# Nanobody swaps against a Ruminococcus nucleotidyltransferase domain

The target is a nucleotidyltransferase domain-containing protein from *Ruminococcus difficilis*.

Target sequence: MQVWFYPEFSRHFGRYYRKGVVVMPTRSEIENTIKALLVRYNAEYALLFGSYARGEETPDSDIDVVVFGGKNFKKSNIFAFAEDLREALGINADVFEISEVDKGSPLYENLMNEGIEILR

Starting nanobody, numbered sequentially along its chain: QVQLQESGGGLVQAGGSLKLSCTASGLTVSDYGMGWFRQIARKKREFVASIGARDGSTNYLDSVKGRFIISRDDAKNTLYLQMNSLKPEDTAVYYCAARFGVGTSSSERYYAYWGQGTQVTVSS

Predicted complex (target, then binder):
Amino acid sequence: MQVWFYPEFSRHFGRYYRKGVVVMPTRSEIENTIKALLVRYNAEYALLFGSYARGEETPDSDIDVVVFGGKNFKKSNIFAFAEDLREALGINADVFEISEVDKGSPLYENLMNEGIEILR
Amino acid sequence: QVQLQESGGGLVQAGGSLKLSCTASGLTVSDYGMGWFRQIARKKREFVASIGARDGSTNYLDSVKGRFIISRDDAKNTLYLQMNSLKPEDTAVYYCAARFGVGTSSSERYYAYWGQGTQVTVSS
Repeated sequence: MQVWFYPEFSRHFGRYYRKGVVVMPTRSEIENTIKALLVRYNAEYALLFGSYARGEETPDSDIDVVVFGGKNFKKSNIFAFAEDLREALGINADVFEISEVDKGSPLYENLMNEGIEILR
Repeated sequence: QVQLQESGGGLVQAGGSLKLSCTASGLTVSDYGMGWFRQIARKKREFVASIGARDGSTNYLDSVKGRFIISRDDAKNTLYLQMNSLKPEDTAVYYCAARFGVGTSSSERYYAYWGQGTQVTVSS
């Protein structure tokens, strides 16, 4: 996590924000956080997709994640997963469990084309 | 089985207010990210506002911030859009929608269930 100080900064989710500028998490921070959450919630793996997967993220970008929960994943824990991810990284997240994504949908095609696999 | 039914649309003069309602059956609105979209004639449907599952986080189209307020009543299983200071450019069919997953993204493709729409017309 990258942190900086400036007189007009405020602390949010363990991050400091410079006036009009947010500090974005690194790829390593994102991956390590997701790995920890996969273990915590007994999920098998995840795909990172969207702007963070393409390297096109801006301070306003959400992190987009699909969780492949598998047999031992309680699907209602997707809410806790998402909350923990948002809190740990200090940015908004869109989090899905794979069973919610229709295989014929544009979202599914995005996952298959650009998804970055994150293993526990 | 999931049904979203909008109501509260109508004709209103510029500067006026309307409150849209969206009653859900077959899903619990607090368990889903919910949103409002609108379609201006001959244009693509655009995001208006969203509210996150359980946590109440919100996101708004810039042009409606400070004028529109999304909310929900869990006891009535109903989503609302309070629209204040209405302008002719707000004229559209307004749709209630529910998404899978967790988040408040403006991306239409994350929304799985849609209502039939309610017309809002703002006259000058």

All structures and binding changes here are computed predictions, not laboratory measurements.

## CDR3 around target Phe96

In the nanobody's CDR3, Arg99 forms a salt bridge with target Asp94, and Tyr110 hydrogen-bonds to target Asp64. Both lie against target Phe96, while binder Tyr113 has no steady partner. What does R99V+Y110F+Y113H do?

Result: The mutant is a better predicted binder and becomes the parent sequence. Val99 keeps the contact with target Phe96, Phe110 settles among target Phe49, Val66, Phe96 and Leu111, and His113 hydrogen-bonds to target Glu100. The pose shifts: binder Tyr32 replaces the Gly101 backbone as another partner of that glutamate, and binder Phe100 moves onto target Lys75 and Ile78. Nonpolar packing and the new hydrogen bonds may outweigh the lost polar pairs, though no single swap can be credited.

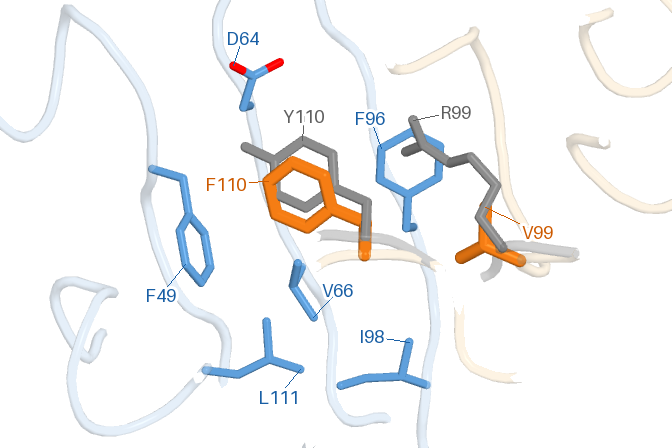
Y110F and R99V near target Phe49, Val66, Phe96 and Leu111, with old side chains overlaid in gray, new ones in orange and target residues in blue. These views use one predicted model apiece and draw its polar contacts as dashes; the discussion ignores those that don't recur across predictions.

## CDR1 and the middle of CDR3

Binder Asp31 only grazes target Phe79, and binder Thr104 lightly brushes target Asp94 and Phe96. How does D31Y+T104G fare?

Result: The calculation strongly disfavors it and finds no reliable pose. Such light contacts do not explain the loss, although glycine might make CDR3 too flexible.

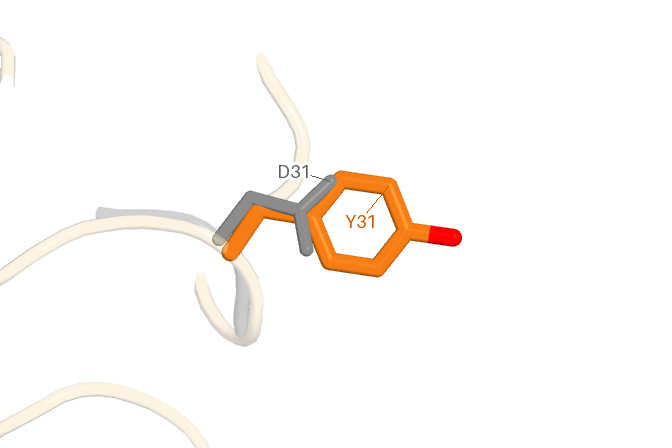
D31Y overlaid on the parent pose, with no target residue near enough to draw.

Binder Gly103 and Thr104 skim target Asp94 and Phe96, while binder Tyr111 just reaches target Leu107. What follows from G103P+T104S+Y111G?

Result: These swaps are predicted to weaken binding greatly, leaving the docking uncertain. Proline restricts the backbone and glycine frees it, so an altered loop shape is a plausible cause.

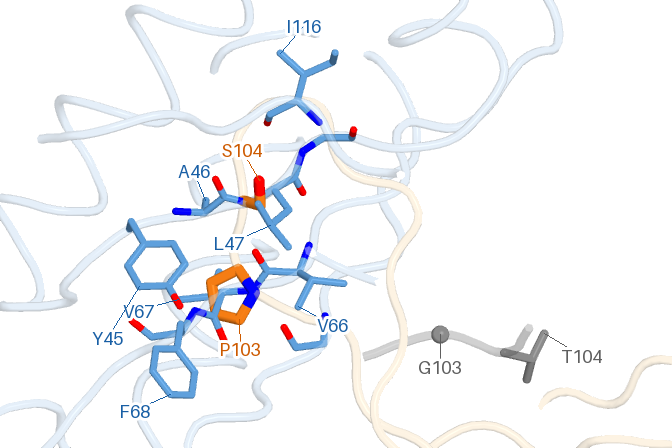
G103P and T104S on the parent pose, with target residues including Leu47, Val66 and Phe96.

Binder Phe100 rests against target Lys75, Ile78, Phe79 and Glu97, and shares a backbone hydrogen bond with that glutamate. Binder Gly103 sits at the edge of target Asp94 and Phe96. What is the effect of F100Q+G103K?

Result: This is a much poorer predicted binder, with no dependable placement. Glutamine probably cannot replace a ring against the largely nonpolar helix surface, and lysine may crowd the site that glycine occupies.

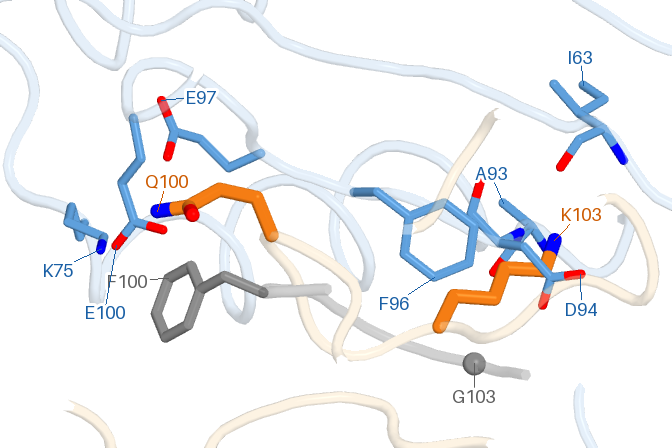
F100Q and G103K on the parent pose, near target Lys75, Asp94, Phe96 and Glu97.

Binder Val102 touches target Phe79 and Ala82 and makes a backbone hydrogen bond with target Val95. Its neighbor Gly101 grazes the same helix and strand, and Arg54 of CDR2 leans on target Phe79. How does R54Q+G101D+V102A compare with the parent sequence?

Result: Predicted binding is far weaker, and no trustworthy complex emerges. Alanine offers less nonpolar surface than valine, while aspartate may force a charge into a tight space.

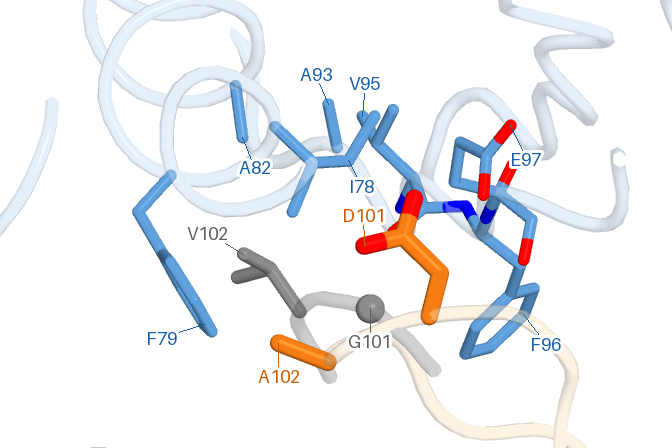
V102A and G101D on the parent pose, beside target Ile78, Phe79, Ala82 and Val95.

Binder Asp31 is in faint contact with target Phe79, as is binder Gly101 with target Ile78, Phe79 and Val95 through Glu97. What happens with D31G+G101N?

Result: The mutant is heavily disfavored by the calculation, which cannot place it with confidence. Even an uncharged side chain may be too bulky at binder position 101, though the CDR1 swap could also contribute.

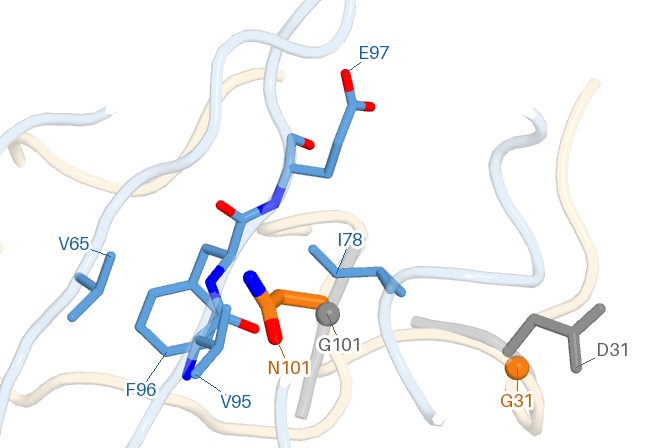
G101N and D31G on the parent pose, with target Ile78, Val95, Phe96 and Glu97.

## Contacts with the target's helices and strands

Binder Phe100 lies along the target helix carrying Ile78 and Phe79. Binder Phe110 meets target Phe49, Val66, Phe96 and Leu111, and binder Tyr111 brushes target Leu107. What does F100K+F110Y+Y111I do?

Result: It makes a far poorer predicted binder, whose pose is unresolved. Lysine removes a ring from the helix contact, and the restored hydroxyl at binder position 110 may suit the shifted pose less well than the starting one.

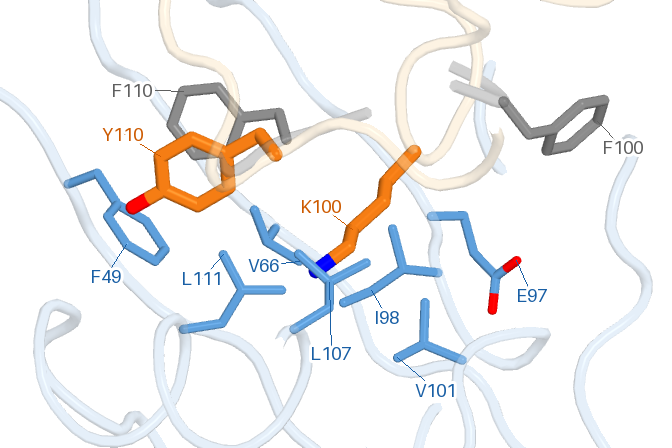
F110Y and F100K on the parent pose, near target Phe49, Val66, Glu97 and Leu111.

Binder Tyr32 hydrogen-bonds to target Glu100, binder Gly101 skims the target strand around Phe96, and binder Ala112 just reaches target Val101 and Leu107. What is expected of Y32N+G101F+A112L?

Result: A large weakening of binding is predicted, with no convincing pose. Phenylalanine could push CDR3 away from the strand, and the shorter asparagine may fall short of target Glu100.

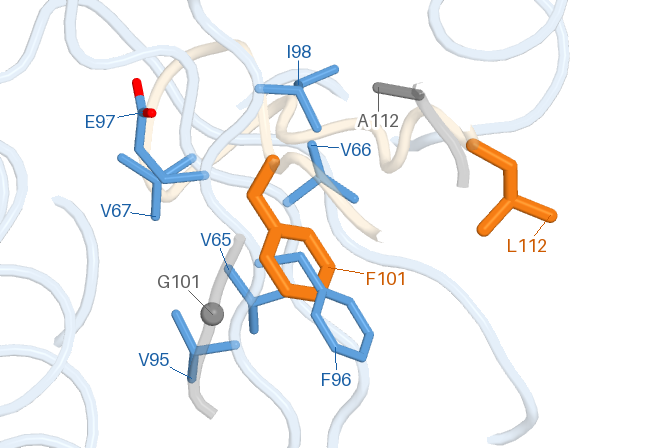
G101F and A112L on the parent pose, among target Val66, Val95, Phe96 and Ile98.

With binder Tyr32 bonded to target Glu100, and binder Thr104 at the fringe of target Asp94 and Phe96, how does Y32K+T104N fare?

Result: The calculation disfavors the pair by a wide margin, and the docking is unclear. Lysine could in principle pair with glutamate, but tyrosine's rigid ring may position a hydrogen bond better. The role of T104N cannot be separated.

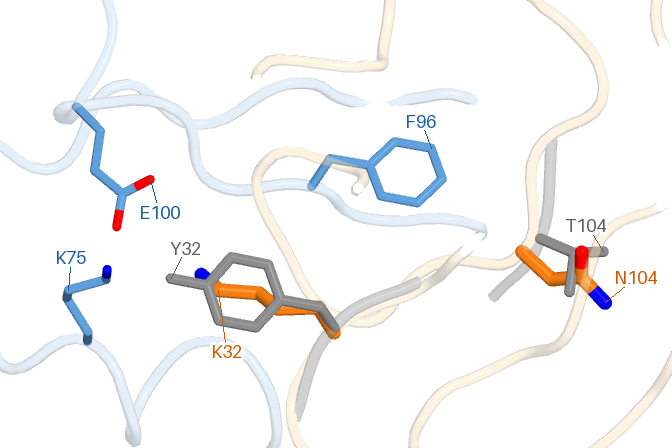
Y32K and T104N on the parent pose, with target Lys75, Phe96 and Glu100.

Binder Val99 touches target Phe96, and binder Val102 touches target Phe79 and Ala82. Binder Arg109 lies on target Phe49 and Leu111 and forms a salt bridge with target Glu114. What comes of V99R+V102S+R109G?

Result: Binding is predicted to weaken sharply, and no reliable arrangement is found. Serine and glycine probably give up nonpolar packing at separate sites, while the returning Arg99 may fit the shifted pose poorly.

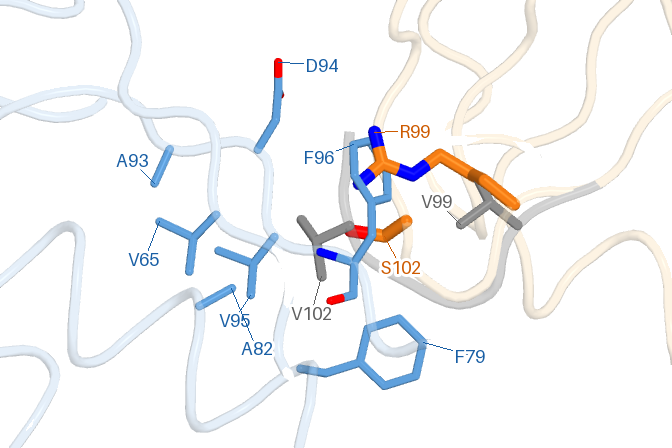
V102S and V99R on the parent pose, near target Phe79, Ala82, Asp94 and Phe96.

Binder Phe100 contacts target Lys75, Ile78, Phe79 and Glu97, while binder Arg109 stretches across target Phe49 and Leu111 to pair with Glu114. What is the effect of F100Y+R109L?

Result: The calculation favors this mutant, which becomes the new parent sequence. Tyr100 keeps the helix contacts and the backbone bond to target Glu97. Leu109 gives up the salt bridge but nestles against target Phe49, Asn110, Leu111 and Glu114, and binder Phe110 gains contact with target Asp64. Packing may matter more than charge at binder position 109, although either swap could supply the gain.

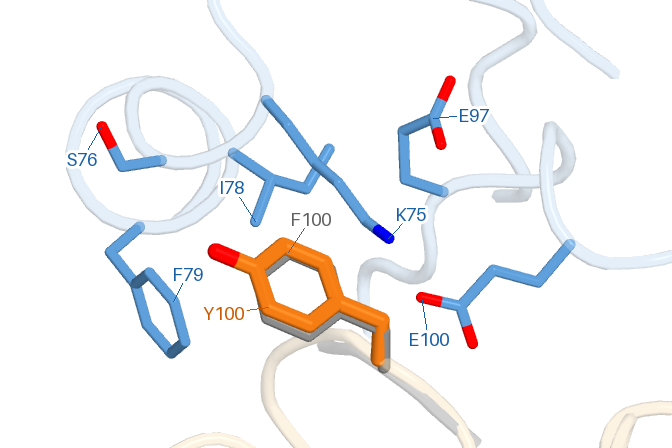
F100Y beside target Lys75, Ser76, Ile78, Phe79 and Glu97.

## The Phe49 and Phe96 patch and its surroundings

Binder Phe110 now touches target Phe49, Asp64, Val66, Phe96 and Leu111. Binder Ser105 also meets target Phe96, and binder Arg54 rests on target Phe79. How does R54H+S105A+F110S compare?

Result: The mutant is a much poorer predicted binder and lacks a credible pose. The likeliest cause is that small, polar serine leaves the patch beneath binder Phe110 uncovered, but the other swaps may add to the loss.

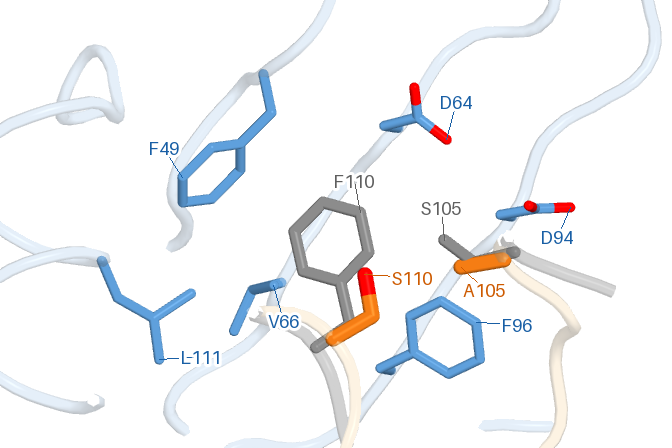
F110S and S105A on the parent pose, with target Phe49, Val66, Phe96 and Leu111.

Binder Val99 sits against target Phe96, and binder Phe110 spans from that ring to target Phe49 and Leu111. What happens with V99I+F110L?

Result: These swaps are predicted to weaken binding. Ile99 still touches target Phe96, but Leu110 reaches only that residue, and binder Leu109 loses target Phe49 and Leu111. Binder Asp31 gains contact with target Phe79, and binder Asp55 forms a salt bridge with target Arg86, without making up the difference. The patch seems to need the breadth of a ring as well as nonpolar character.

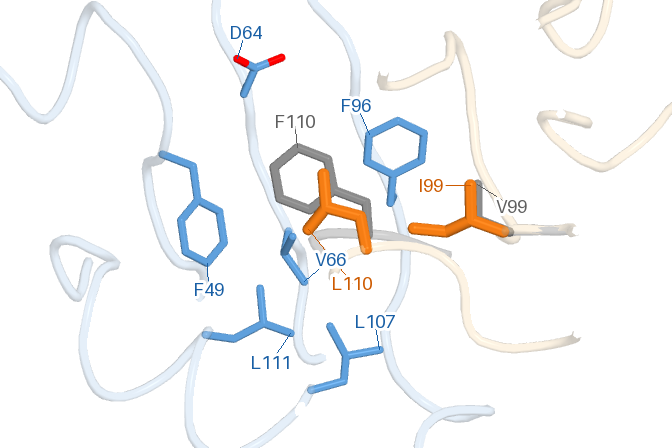
F110L and V99I near target Phe49, Val66, Phe96 and Leu111.

Binder Tyr100 covers target Lys75, Ile78 and Phe79, while binder Gly101 lightly touches target Ile78, Phe79, Val95 and Phe96. What does Y100V+G101L do?

Result: It is strongly disfavored by the calculation, with no settled binding position. Every mutant that replaces binder Gly101, whether with aspartate, asparagine, phenylalanine or leucine, fares much worse. That suggests too little room for a side chain, though each carries other swaps too.

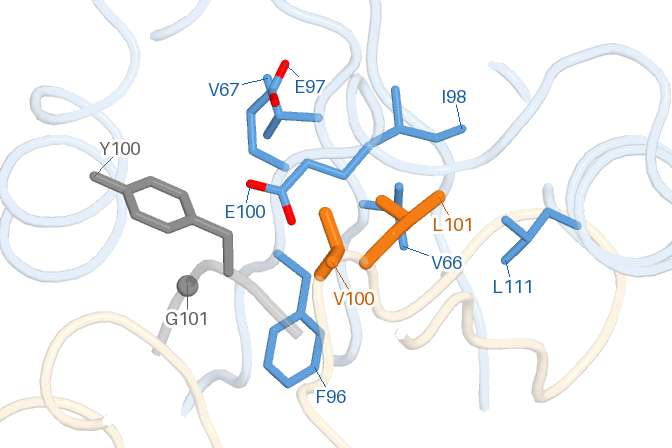
Y100V and G101L on the parent pose, with target Val66, Phe96, Glu97 and Glu100.

Binder Asp31 grazes target Phe79, and binder Ala112 borders target Val101 and Leu107. What follows from D31E+A112G?

Result: Predicted binding falls steeply, and the pose becomes uncertain. The sparse contacts do not account for so large an effect from such mild swaps.

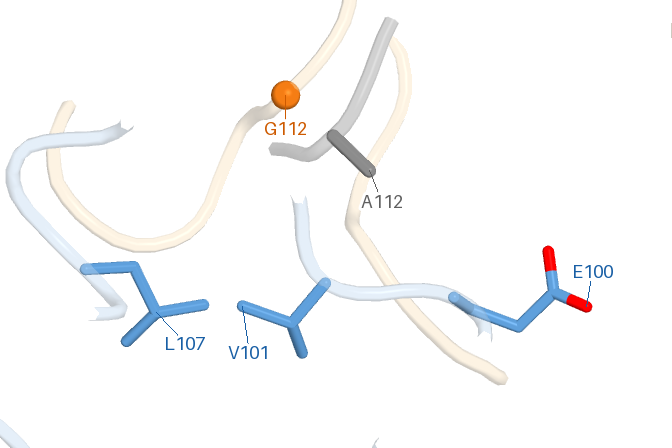
A112G beside target Glu100, Val101 and Leu107.

## The interface as a whole

The best design carries R99V+F100Y+R109L+Y110F+Y113H. It is a far better predicted binder than the starting nanobody, and its interface is modelled with moderate confidence.

Final sequence: QVQLQESGGGLVQAGGSLKLSCTASGLTVSDYGMGWFRQIARKKREFVASIGARDGSTNYLDSVKGRFIISRDDAKNTLYLQMNSLKPEDTAVYYCAAVYGVGTSSSELFYAHWGQGTQVTVSS

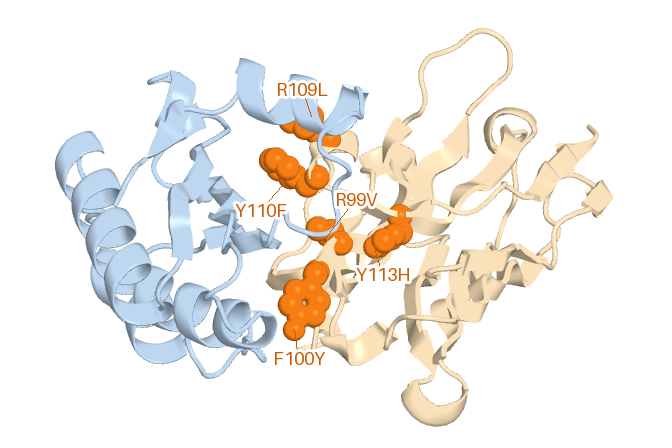
The final complex, with the target in pale blue, the binder in pale orange and side chains that differ from the start as orange spheres.

The predictions favor a largely nonpolar CDR3 that covers two target surfaces. At the patch formed by target Phe49, Val66, Phe96 and Leu111, they favor a phenyl ring at binder position 110, supported by aliphatic Val99 and Leu109, with Ser105 alongside. Against the target helix bearing Phe79, they favor an aromatic residue at binder position 100 and valine at 102, joined by Ala53 and Arg54 of CDR2.

The favored polar contacts are backbone hydrogen bonds from binder positions 100 and 102 to target Glu97 and Val95, and hydrogen bonds from binder Tyr32 and His113 to target Glu100. Salt bridges to target Asp94 and Glu114 appear dispensable.

The predictions disfavor mutants that remove the binder's rings at 32, 100 or 110, shrink Val102, or replace Gly101 or Gly103. Even lightly touching binder residues such as Asp31, Thr104, Tyr111 and Ala112 cannot be assumed free to vary. Because every mutant combines swaps, each preference for a single position remains an inference.